The starting design is a helical minibinder of 87 residues that rests mainly on the strands of its target, a cupin domain from Saliniramus. Nothing here was tested at the bench: the structures and all effects on binding are computed.

Target sequence: MQKAVSELQAEDDRMRITRWTFAPATETGWHRHAWPYAVVPVQGGMLTVVDSEGERDYEIRTGESYARACGTEHNIVNNSNAPIVFVEIEIKR

Starting binder: QSSFSDSDVFSLEADLELARSRFSKSEVEAFLDGFRDDPGEALADALENDPEFGLVFAQVIAAAIDNRNFSLSEIYEAMREDVDSWN

The predicted pose of the binder on its target:
């Protein structure tokens, strides 16, 4: 499966901001978050979250941001027919 | 001639209006004072201590960068100018 595109937007000692663009049928690949982070959907849609317990659909909606703790380990996949875009803000310890 | 669509909702102006509608001027000013000095630490503290507040300002920051290509200092000035105009 092809990889989603990531683009570094800003970074300082405490914070890293990355824009993620998911064309249909693209994925992040398996990864673990070393830091807590916020997700800001720019163009929402239905993502598939794959982790050690299986797969589930997770809808993200433009303008509905959320946060996650560090230690999350997963692959995020766009199995939908439309592009999905979000900004990820990581908080470094 | 301008047009309006739901996709236009993700903008710096819309996110600042959301902040205006949800939070007091004084609590936003306290956040901005910290953001001026240390943007990442201010956002980290907000997200930890008041996640609803922190997420709205994460959204403001993301929109300022994505929509306007602002630096962190330009984001501060834009937020400050807008908040200074609140009632």

The binder's third helix lies on target Ile89 and Ile91, with a salt bridge to target Arg14. Its fourth helix crosses target Val40, Val87 and Ile17, while binder Phe10 reaches in from a loop. Each round makes replacements in the binder and is judged against the current lead, initially this design.

## Round 1: Asn67 and Glu81

Valine goes in place of Asn67 and alanine in place of Glu81, neither of which steadily touches the target. Gain, loss or wash?

The prediction is a wash, so the lead stays. The new side chains also make no steady contact, which probably explains the indifference.

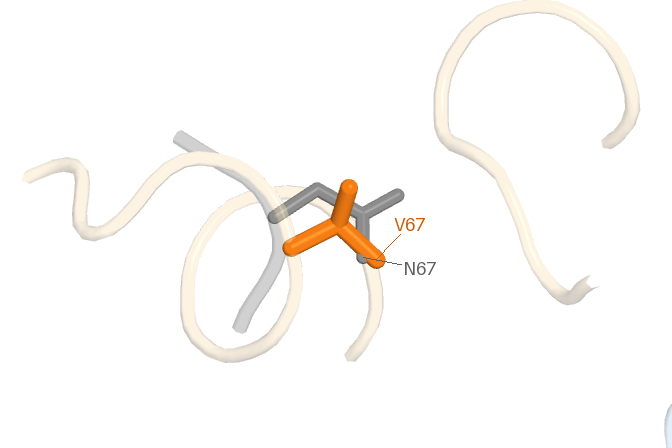
Valine in place of Asn67, with no target residue near enough to draw; close-ups show old side chains gray, new ones orange and target residues blue. In every panel, a dashed line is a polar contact in that particular model; the discussion ignores those that don't recur across predictions.

## Round 2: Phe10, Glu41 and Ile65

Phe10 packs on target Val40 and Val42, Glu41 pairs with target Arg14, and Ile65 lies against target Gln9 and Ile17. Do leucine, threonine and asparagine, respectively, strengthen the hold?

No, predicted binding is much weaker. Leu10 loses target Val40, Thr41 trades the salt bridge for a hydrogen bond, and Asn65 hydrogen-bonds to target Gln9 but leaves Ile17. Reduced hydrophobic cover may contribute, though the three effects cannot be separated.

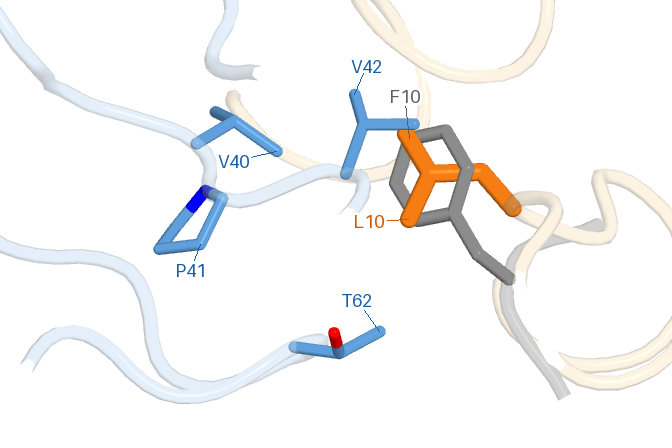
Leucine in place of Phe10, with target Val40, Pro41, Val42 and Thr62.

## Round 3: Ala44, Leu47 and Ala58

Ala44 and Leu47 rest on target Ile91, and Ala58 grazes target Ala38, Val40 and Ile89. Is the fit improved by glutamate at 44, isoleucine at 47 and aspartate at 58?

No, modelled binding worsens greatly, and no reliable arrangement emerges. A plausible cause is the cost of stripping water from carboxylates on a hydrophobic surface.

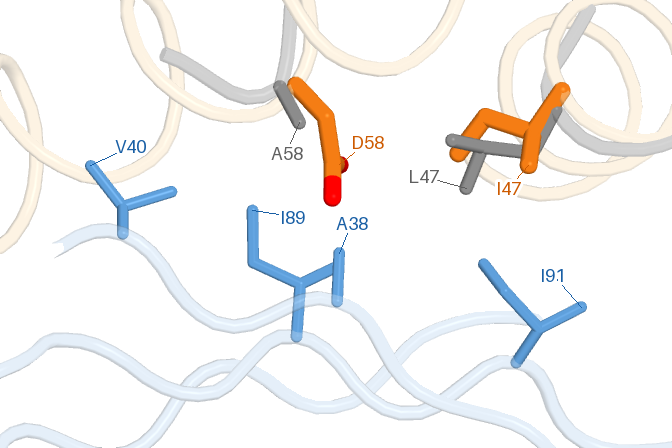
Aspartate at 58 and isoleucine at 47, overlaid on the earlier pose near target Ala38, Val40, Ile89 and Ile91.

## Round 4: Ala58, Gln59 and Asp66

Beside the lightly touching Ala58, Gln59 packs on target Val40 and Gly63 and hydrogen-bonds to Ser65, while Asp66 pairs with target Arg19. Would valine at 58, glutamate at 59 and glutamine at 66 make any difference?

Yes, binding is predicted to be far weaker, with the binder's placement uncertain. Valine may crowd the interface, or glutamate may miss the hydrogen-bond donor that glutamine offers.

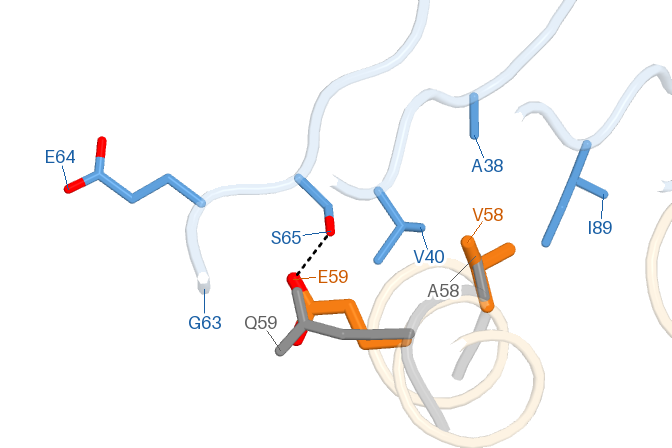
Glutamate at 59 and valine at 58, with target Val40, Ser65 and Ile89.

## Round 5: Phe10 and Ala62

Phe10 covers target Val40 and Val42, and Ala62 meets target Val40 and Val87. Is the interaction likely to be reinforced by tyrosine in place of Phe10 and serine in place of Ala62?

No, it is likely to be badly undermined, and the model finds no convincing complex. Each replacement adds a hydroxyl near valine side chains, which cannot offer it a hydrogen bond.

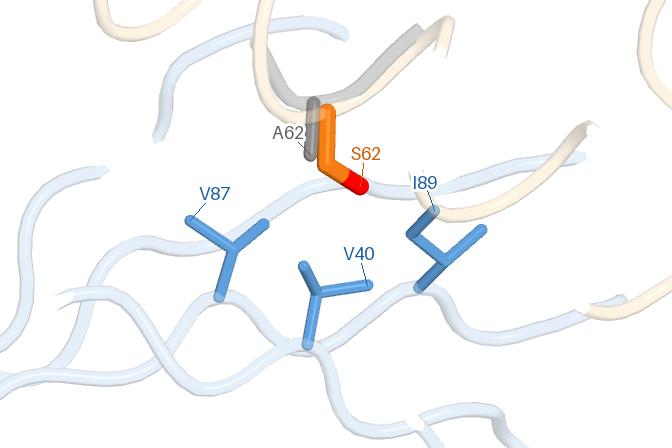
Serine in place of Ala62, with target Val40, Val87 and Ile89.

## Round 6: Asp6, Pro51 and Asn69

None of these residues has a steady target contact. With phenylalanine in place of Asp6, leucine in place of Pro51 and glycine in place of Asn69, is it gain, loss or wash?

It is a predicted gain, and this becomes the current lead. Phe6 packs on target Gly63, and their backbones hydrogen-bond. Binder Phe4 forms a backbone bond with target Ser65, and binder Ser3 and Ser5 settle on target Tyr66 and Glu64. Leu51 just brushes target Ala67. The newly engaged N-terminal stretch probably helps, though no single replacement can take the credit.

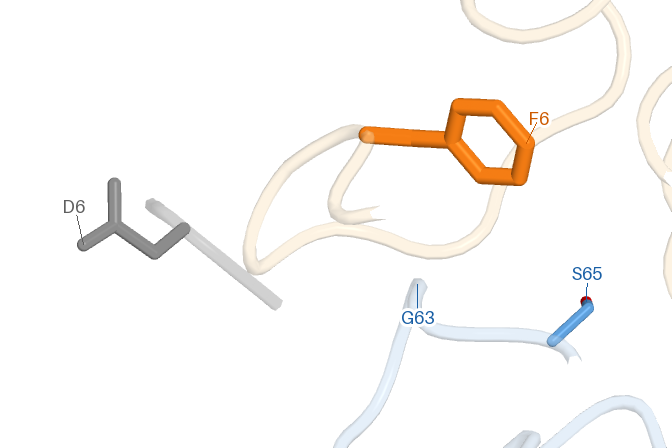
Phenylalanine in place of Asp6, with target Gly63 and Ser65 and the old binder overlaid on the new pose.

## Round 7: Ser3 and Pro39

Ser3 rests on target Tyr66, while Pro39 skims target Asp12 and Met15. Does threonine at 3 with isoleucine at 39 tighten the grip?

No, the computed grip is far weaker. Ile39 packs on target Met15, but Thr3 only grazes Tyr66, and binder Leu43 leaves target Ile89. Removing proline may unsettle the third helix.

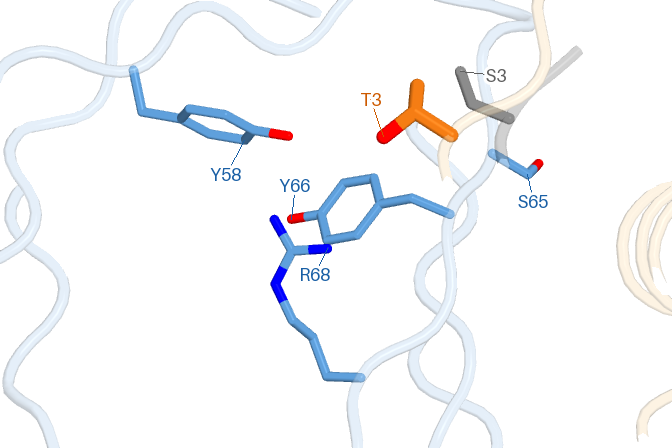
Threonine in place of Ser3, with target Tyr58, Ser65, Tyr66 and Arg68.

## Round 8: Gln59 and Ile65

Gln59 touches target Val40 and hydrogen-bonds to Ser65, while Ile65 covers target Gln9 and Ile17. Do leucine in place of Gln59 and glutamine in place of Ile65 suit the surface better?

No, predicted binding falls sharply, leaving no trustworthy pose. Leucine cannot make the side-chain hydrogen bond, and glutamine is probably a poorer partner for target Ile17.

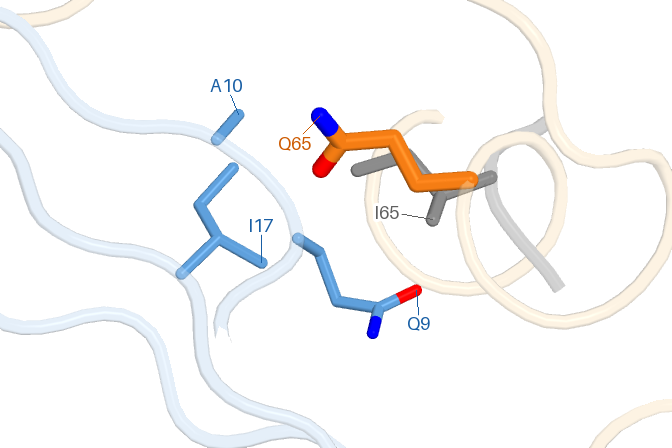
Glutamine in place of Ile65, overlaid on the earlier pose beside target Gln9, Ala10 and Ile17.

## Round 9: Ser3, Gln59 and Ile65

Threonine goes in place of Ser3, on target Tyr66. Tyrosines go in place of Gln59, at target Val40 and Ser65, and Ile65, at target Gln9 and Ile17. Would binding differ?

Yes, it is expected to be much weaker, and the binder cannot be placed with confidence. The rings may be too bulky for these sites.

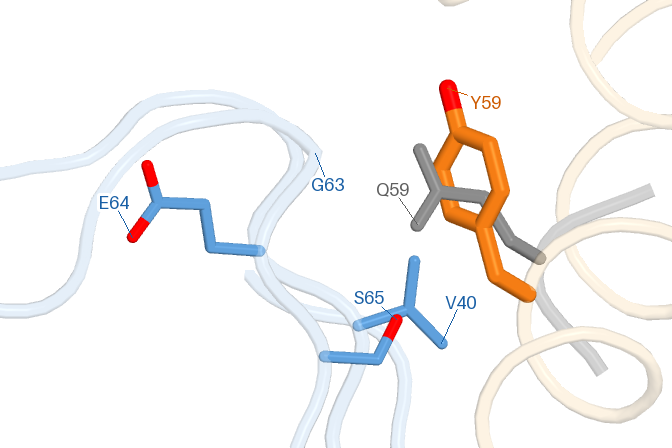
Tyrosine in place of Gln59, with target Val40, Gly63, Glu64 and Ser65.

## Round 10: Asp8 and Asp15

Asp8 just reaches target Thr62, and Asp15 has no steady contact. Are glycine at 8 and glutamine at 15 likely to reinforce the interaction?

Yes, it is predicted to be reinforced, and both join the current lead. Neither steadily touches the target, but binder Phe10 adds packing on target Thr62 and Gly63, and binder Gln59 bonds to the backbone of target Ser65. Glycine's flexibility may let the loop settle, or shedding negative charge may help.

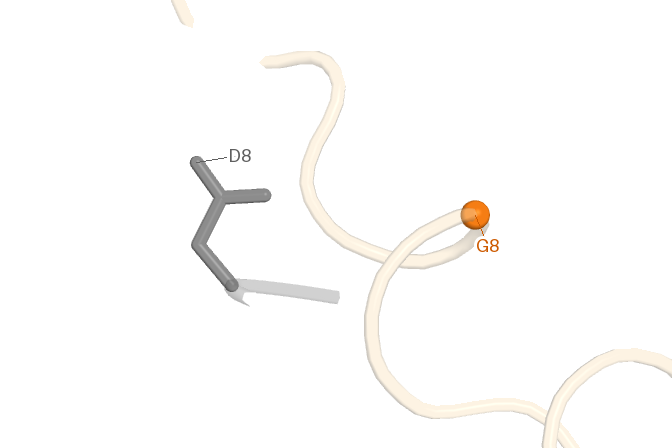
Glycine in place of Asp8, with the old binder overlaid on the new pose and no target residue in range.

## Round 11: Phe6 and Asp66

Phe6 now only grazes target Thr62, while Asp66 pairs with target Arg19 and touches Val42. Do leucine at 6 and lysine at 66 bring a gain, a loss or a wash?

The model predicts a loss, and the binder shifts. Leu6 has no steady contact, and Lys66 scarcely reaches target Arg19. Swapping a salt bridge for like charges is a likely contributor.

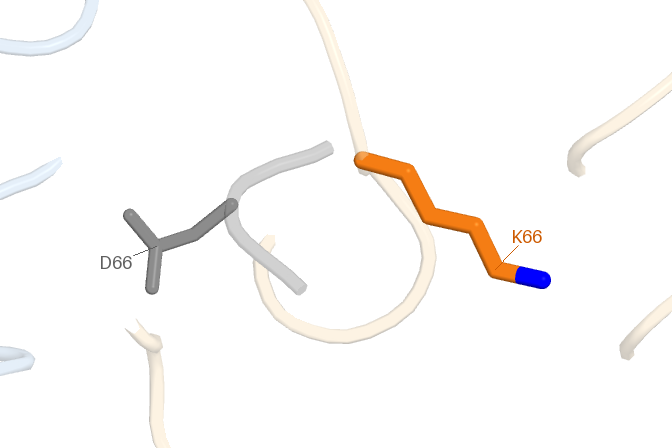
Lysine in place of Asp66, with the old binder overlaid on the new pose and no target residue in range.

## Round 12: Ala44 and Leu51

Ala44 sits against target Arg14 and Ile91, and Leu51 brushes target Ala67. Do leucine in place of Ala44 and phenylalanine in place of Leu51 strengthen the hold?

No, predicted binding weakens greatly. Leu44 packs on target Ile91 and Arg93, and Phe51 on Ala67, but binder Leu43 loses target Met15 and Ile89, and binder Gly40 loses its backbone bond to target Asp12. Extra bulk may lever the third helix out of position.

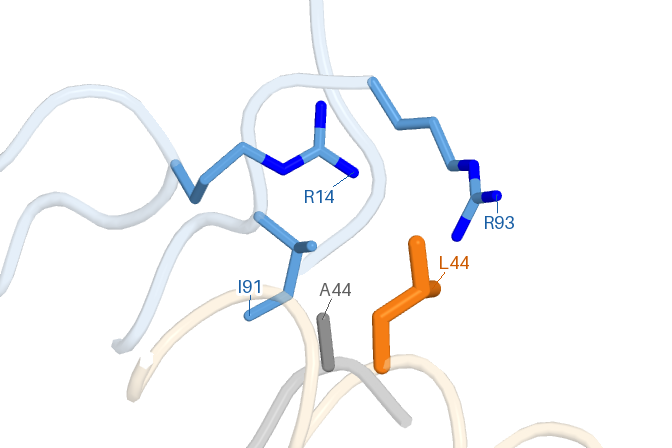
Leucine in place of Ala44, with target Arg14, Ile91 and Arg93.

## Round 13: Glu48, Gln59 and Ile61

Glu48 has no steady contact, Gln59 bonds to target Ser65, including its backbone, and Ile61 skims target Ile17. Do lysine, arginine and threonine, respectively, improve the fit?

No, modelled binding is far worse. Lys48 and Thr61 touch as little as their predecessors. Arg59 still packs on target Val40 but bonds to the backbone of Gly63 instead, suggesting that glutamine's particular reach matters.

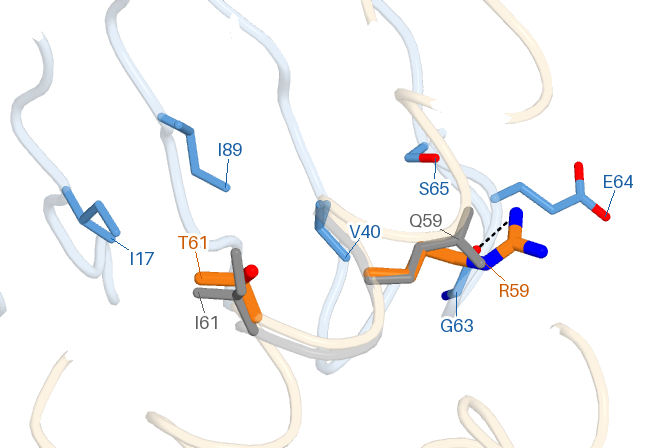
Arginine at 59 and threonine at 61, with target Ile17, Val40, Gly63 and Ser65.

## Round 14: Phe10 and Leu43

Phe10 spans target Val40, Val42, Thr62 and Gly63, and Leu43 covers target Met15 and Ile89. Would histidine at 10 and alanine at 43 change binding?

Yes, it is predicted to be much weaker. His10 keeps only target Val42, and Ala43 barely reaches target Met15 and Ile91. Both sites probably need more hydrophobic surface.

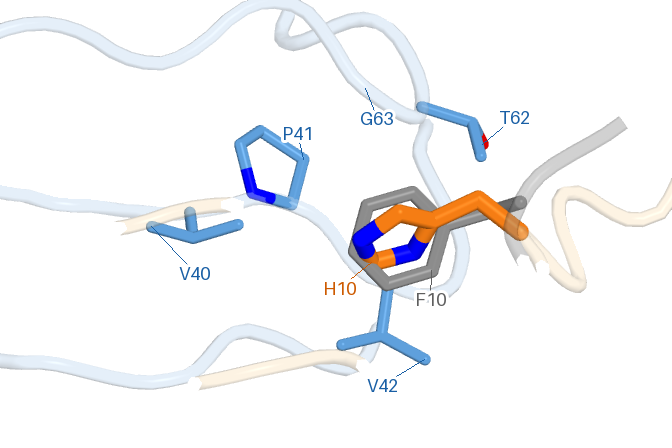
Histidine in place of Phe10, with target Val40, Val42, Thr62 and Gly63.

## Round 15: Ala44 and Trp86

Ala44 packs on target Arg14 and Ile91, while Trp86 has no steady contact. Are glycine in place of Ala44 and tyrosine in place of Trp86 likely to reinforce the interaction?

No, the prediction barely moves, and the lead stays. Gly44 grazes target Ile91 and Arg93, Tyr86 makes no steady contact, and binder Gly40 loses its bond to target Asp12. Position 44 seems to tolerate shrinking better than growing.

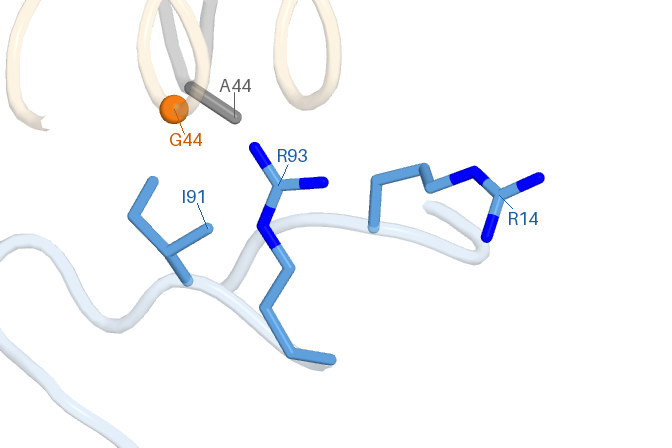
Glycine in place of Ala44, with target Arg14, Ile91 and Arg93.

## Round 16: Phe10 and Glu41

Proline goes in place of Phe10, on the target's Val40 and Val42 patch, and isoleucine in place of Glu41, the partner of target Arg14. Gain, loss or wash?

It is a large predicted loss. Neither new residue steadily touches the target, so aromatic packing and a salt bridge vanish together, probably explaining the drop.

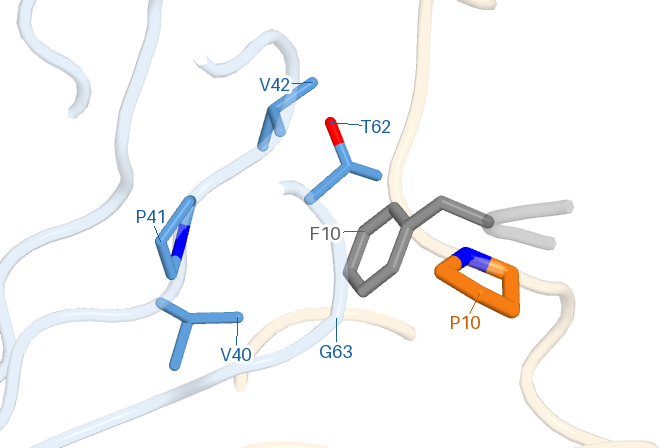
Proline in place of Phe10, with target Val40, Val42, Thr62 and Gly63.

## Round 17: Pro39, Gly40 and Glu41

Pro39 skims target Asp12 and Met15, Gly40's backbone bonds to that aspartate, and Glu41 pairs with target Arg14. Do lysine, arginine and aspartate, in that order, strengthen the hold?

No, computed binding is far weaker, with no dependable pose. Arginine may not fit where glycine approaches so closely, and aspartate has less reach than glutamate.

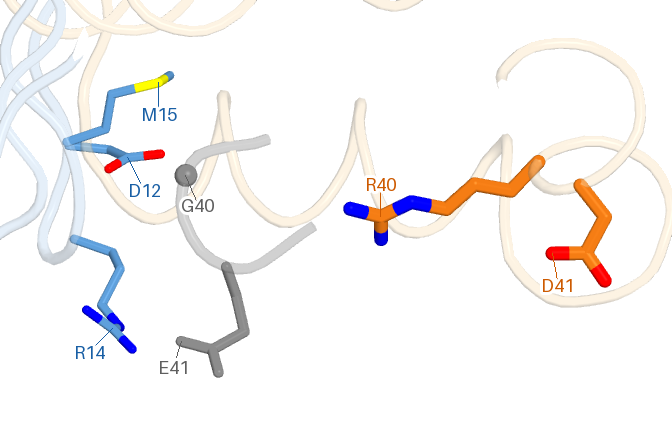
Arginine at 40 and aspartate at 41, overlaid on the earlier pose near target Asp12, Arg14 and Met15.

## Round 18: Asn49 and Asp66

Asn49 has no steady contact, while Asp66 pairs with target Arg19 and touches Val42. Do glutamate in place of Asn49 and glutamine in place of Asp66 improve the fit?

Yes, predicted binding improves, making this the current lead. Glu49 has no steady contact either, but Gln66 hydrogen-bonds to target Gln9 and Arg19 and packs on Val87. The longer, neutral side chain plausibly repays the lost salt bridge, which suggests that round 4 suffered from its other replacements.

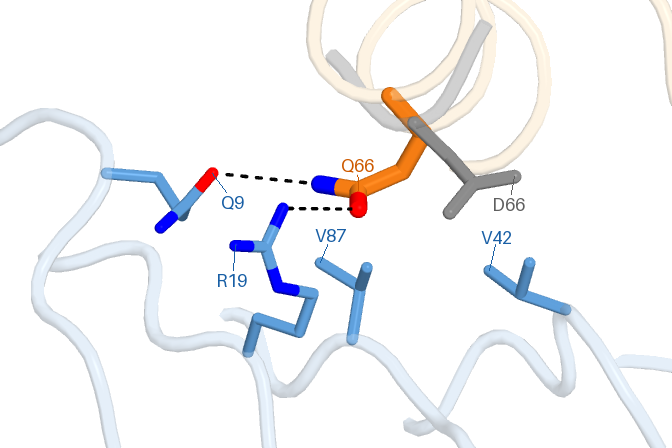
Glutamine in place of Asp66, with target Gln9, Arg19, Val42 and Val87.

## Round 19: Glu41, Leu51 and Leu72

Glu41 now pairs with target Arg14 and Arg93, Leu51 brushes target Ala67, and Leu72 packs on target Ala10 and Met15. Would alanine, isoleucine and tyrosine, respectively, alter binding?

Yes, it is predicted to weaken. Tyr72 adds a hydrogen bond to target Asp12 and Ile51 still grazes Ala67, but Ala41 gives up both salt bridges, which probably outweighs the addition.

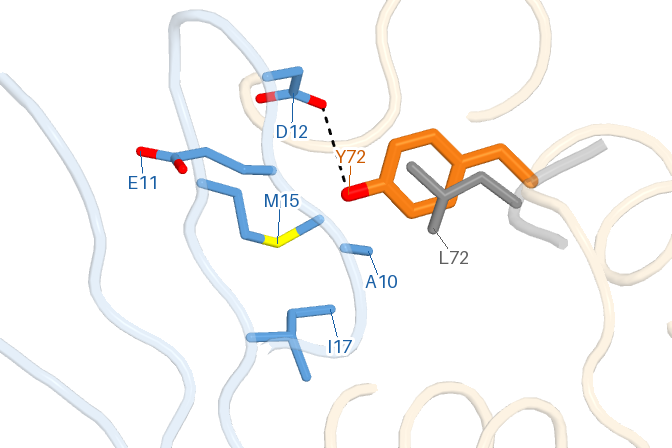
Tyrosine in place of Leu72, with target Ala10, Asp12 and Met15.

## What this target wants

The best design comes from round 18 and is predicted to bind far better than the start, with a confidently modelled interface. It carries Phe6, Leu51 and Gly69 from round 6, Gly8 and Gln15 from round 10, and Glu49 and Gln66.

Final binder: QSSFSFSGVFSLEAQLELARSRFSKSEVEAFLDGFRDDPGEALADALEEDLEFGLVFAQVIAAAIQNRGFSLSEIYEAMREDVDSWN

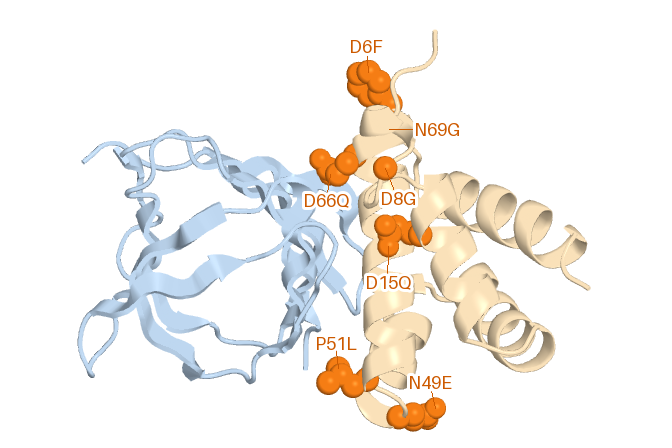
The final complex, with the target pale blue, the binder pale orange and side chains that differ from the start as orange spheres.

Because replacements came in groups, lessons about single positions remain inferences. The predictions favor hydrophobic cover for the target's strands: Phe10 on target Val40 and Val42, Leu43 on target Met15 and Ile89, Leu47 on target Ile91, Ile65 on target Ile17, and Leu72 on target Ala10 and Met15. They favor small residues at binder positions 40, 44, 58 and 62.

Around that core, they favor well-matched polar partners: Glu41 for target Arg14 and Arg93, Gln59 for target Ser65, and Gln66 for target Gln9 and Arg19. Binder positions 6 and 8 also appear worth varying, since predicted gains accompanied the removal of each aspartate.

The predictions argue against charges or hydroxyls on the hydrophobic patch, bulk at the close approaches, a positive charge facing target Arg19, and new contacts bought at the expense of established ones.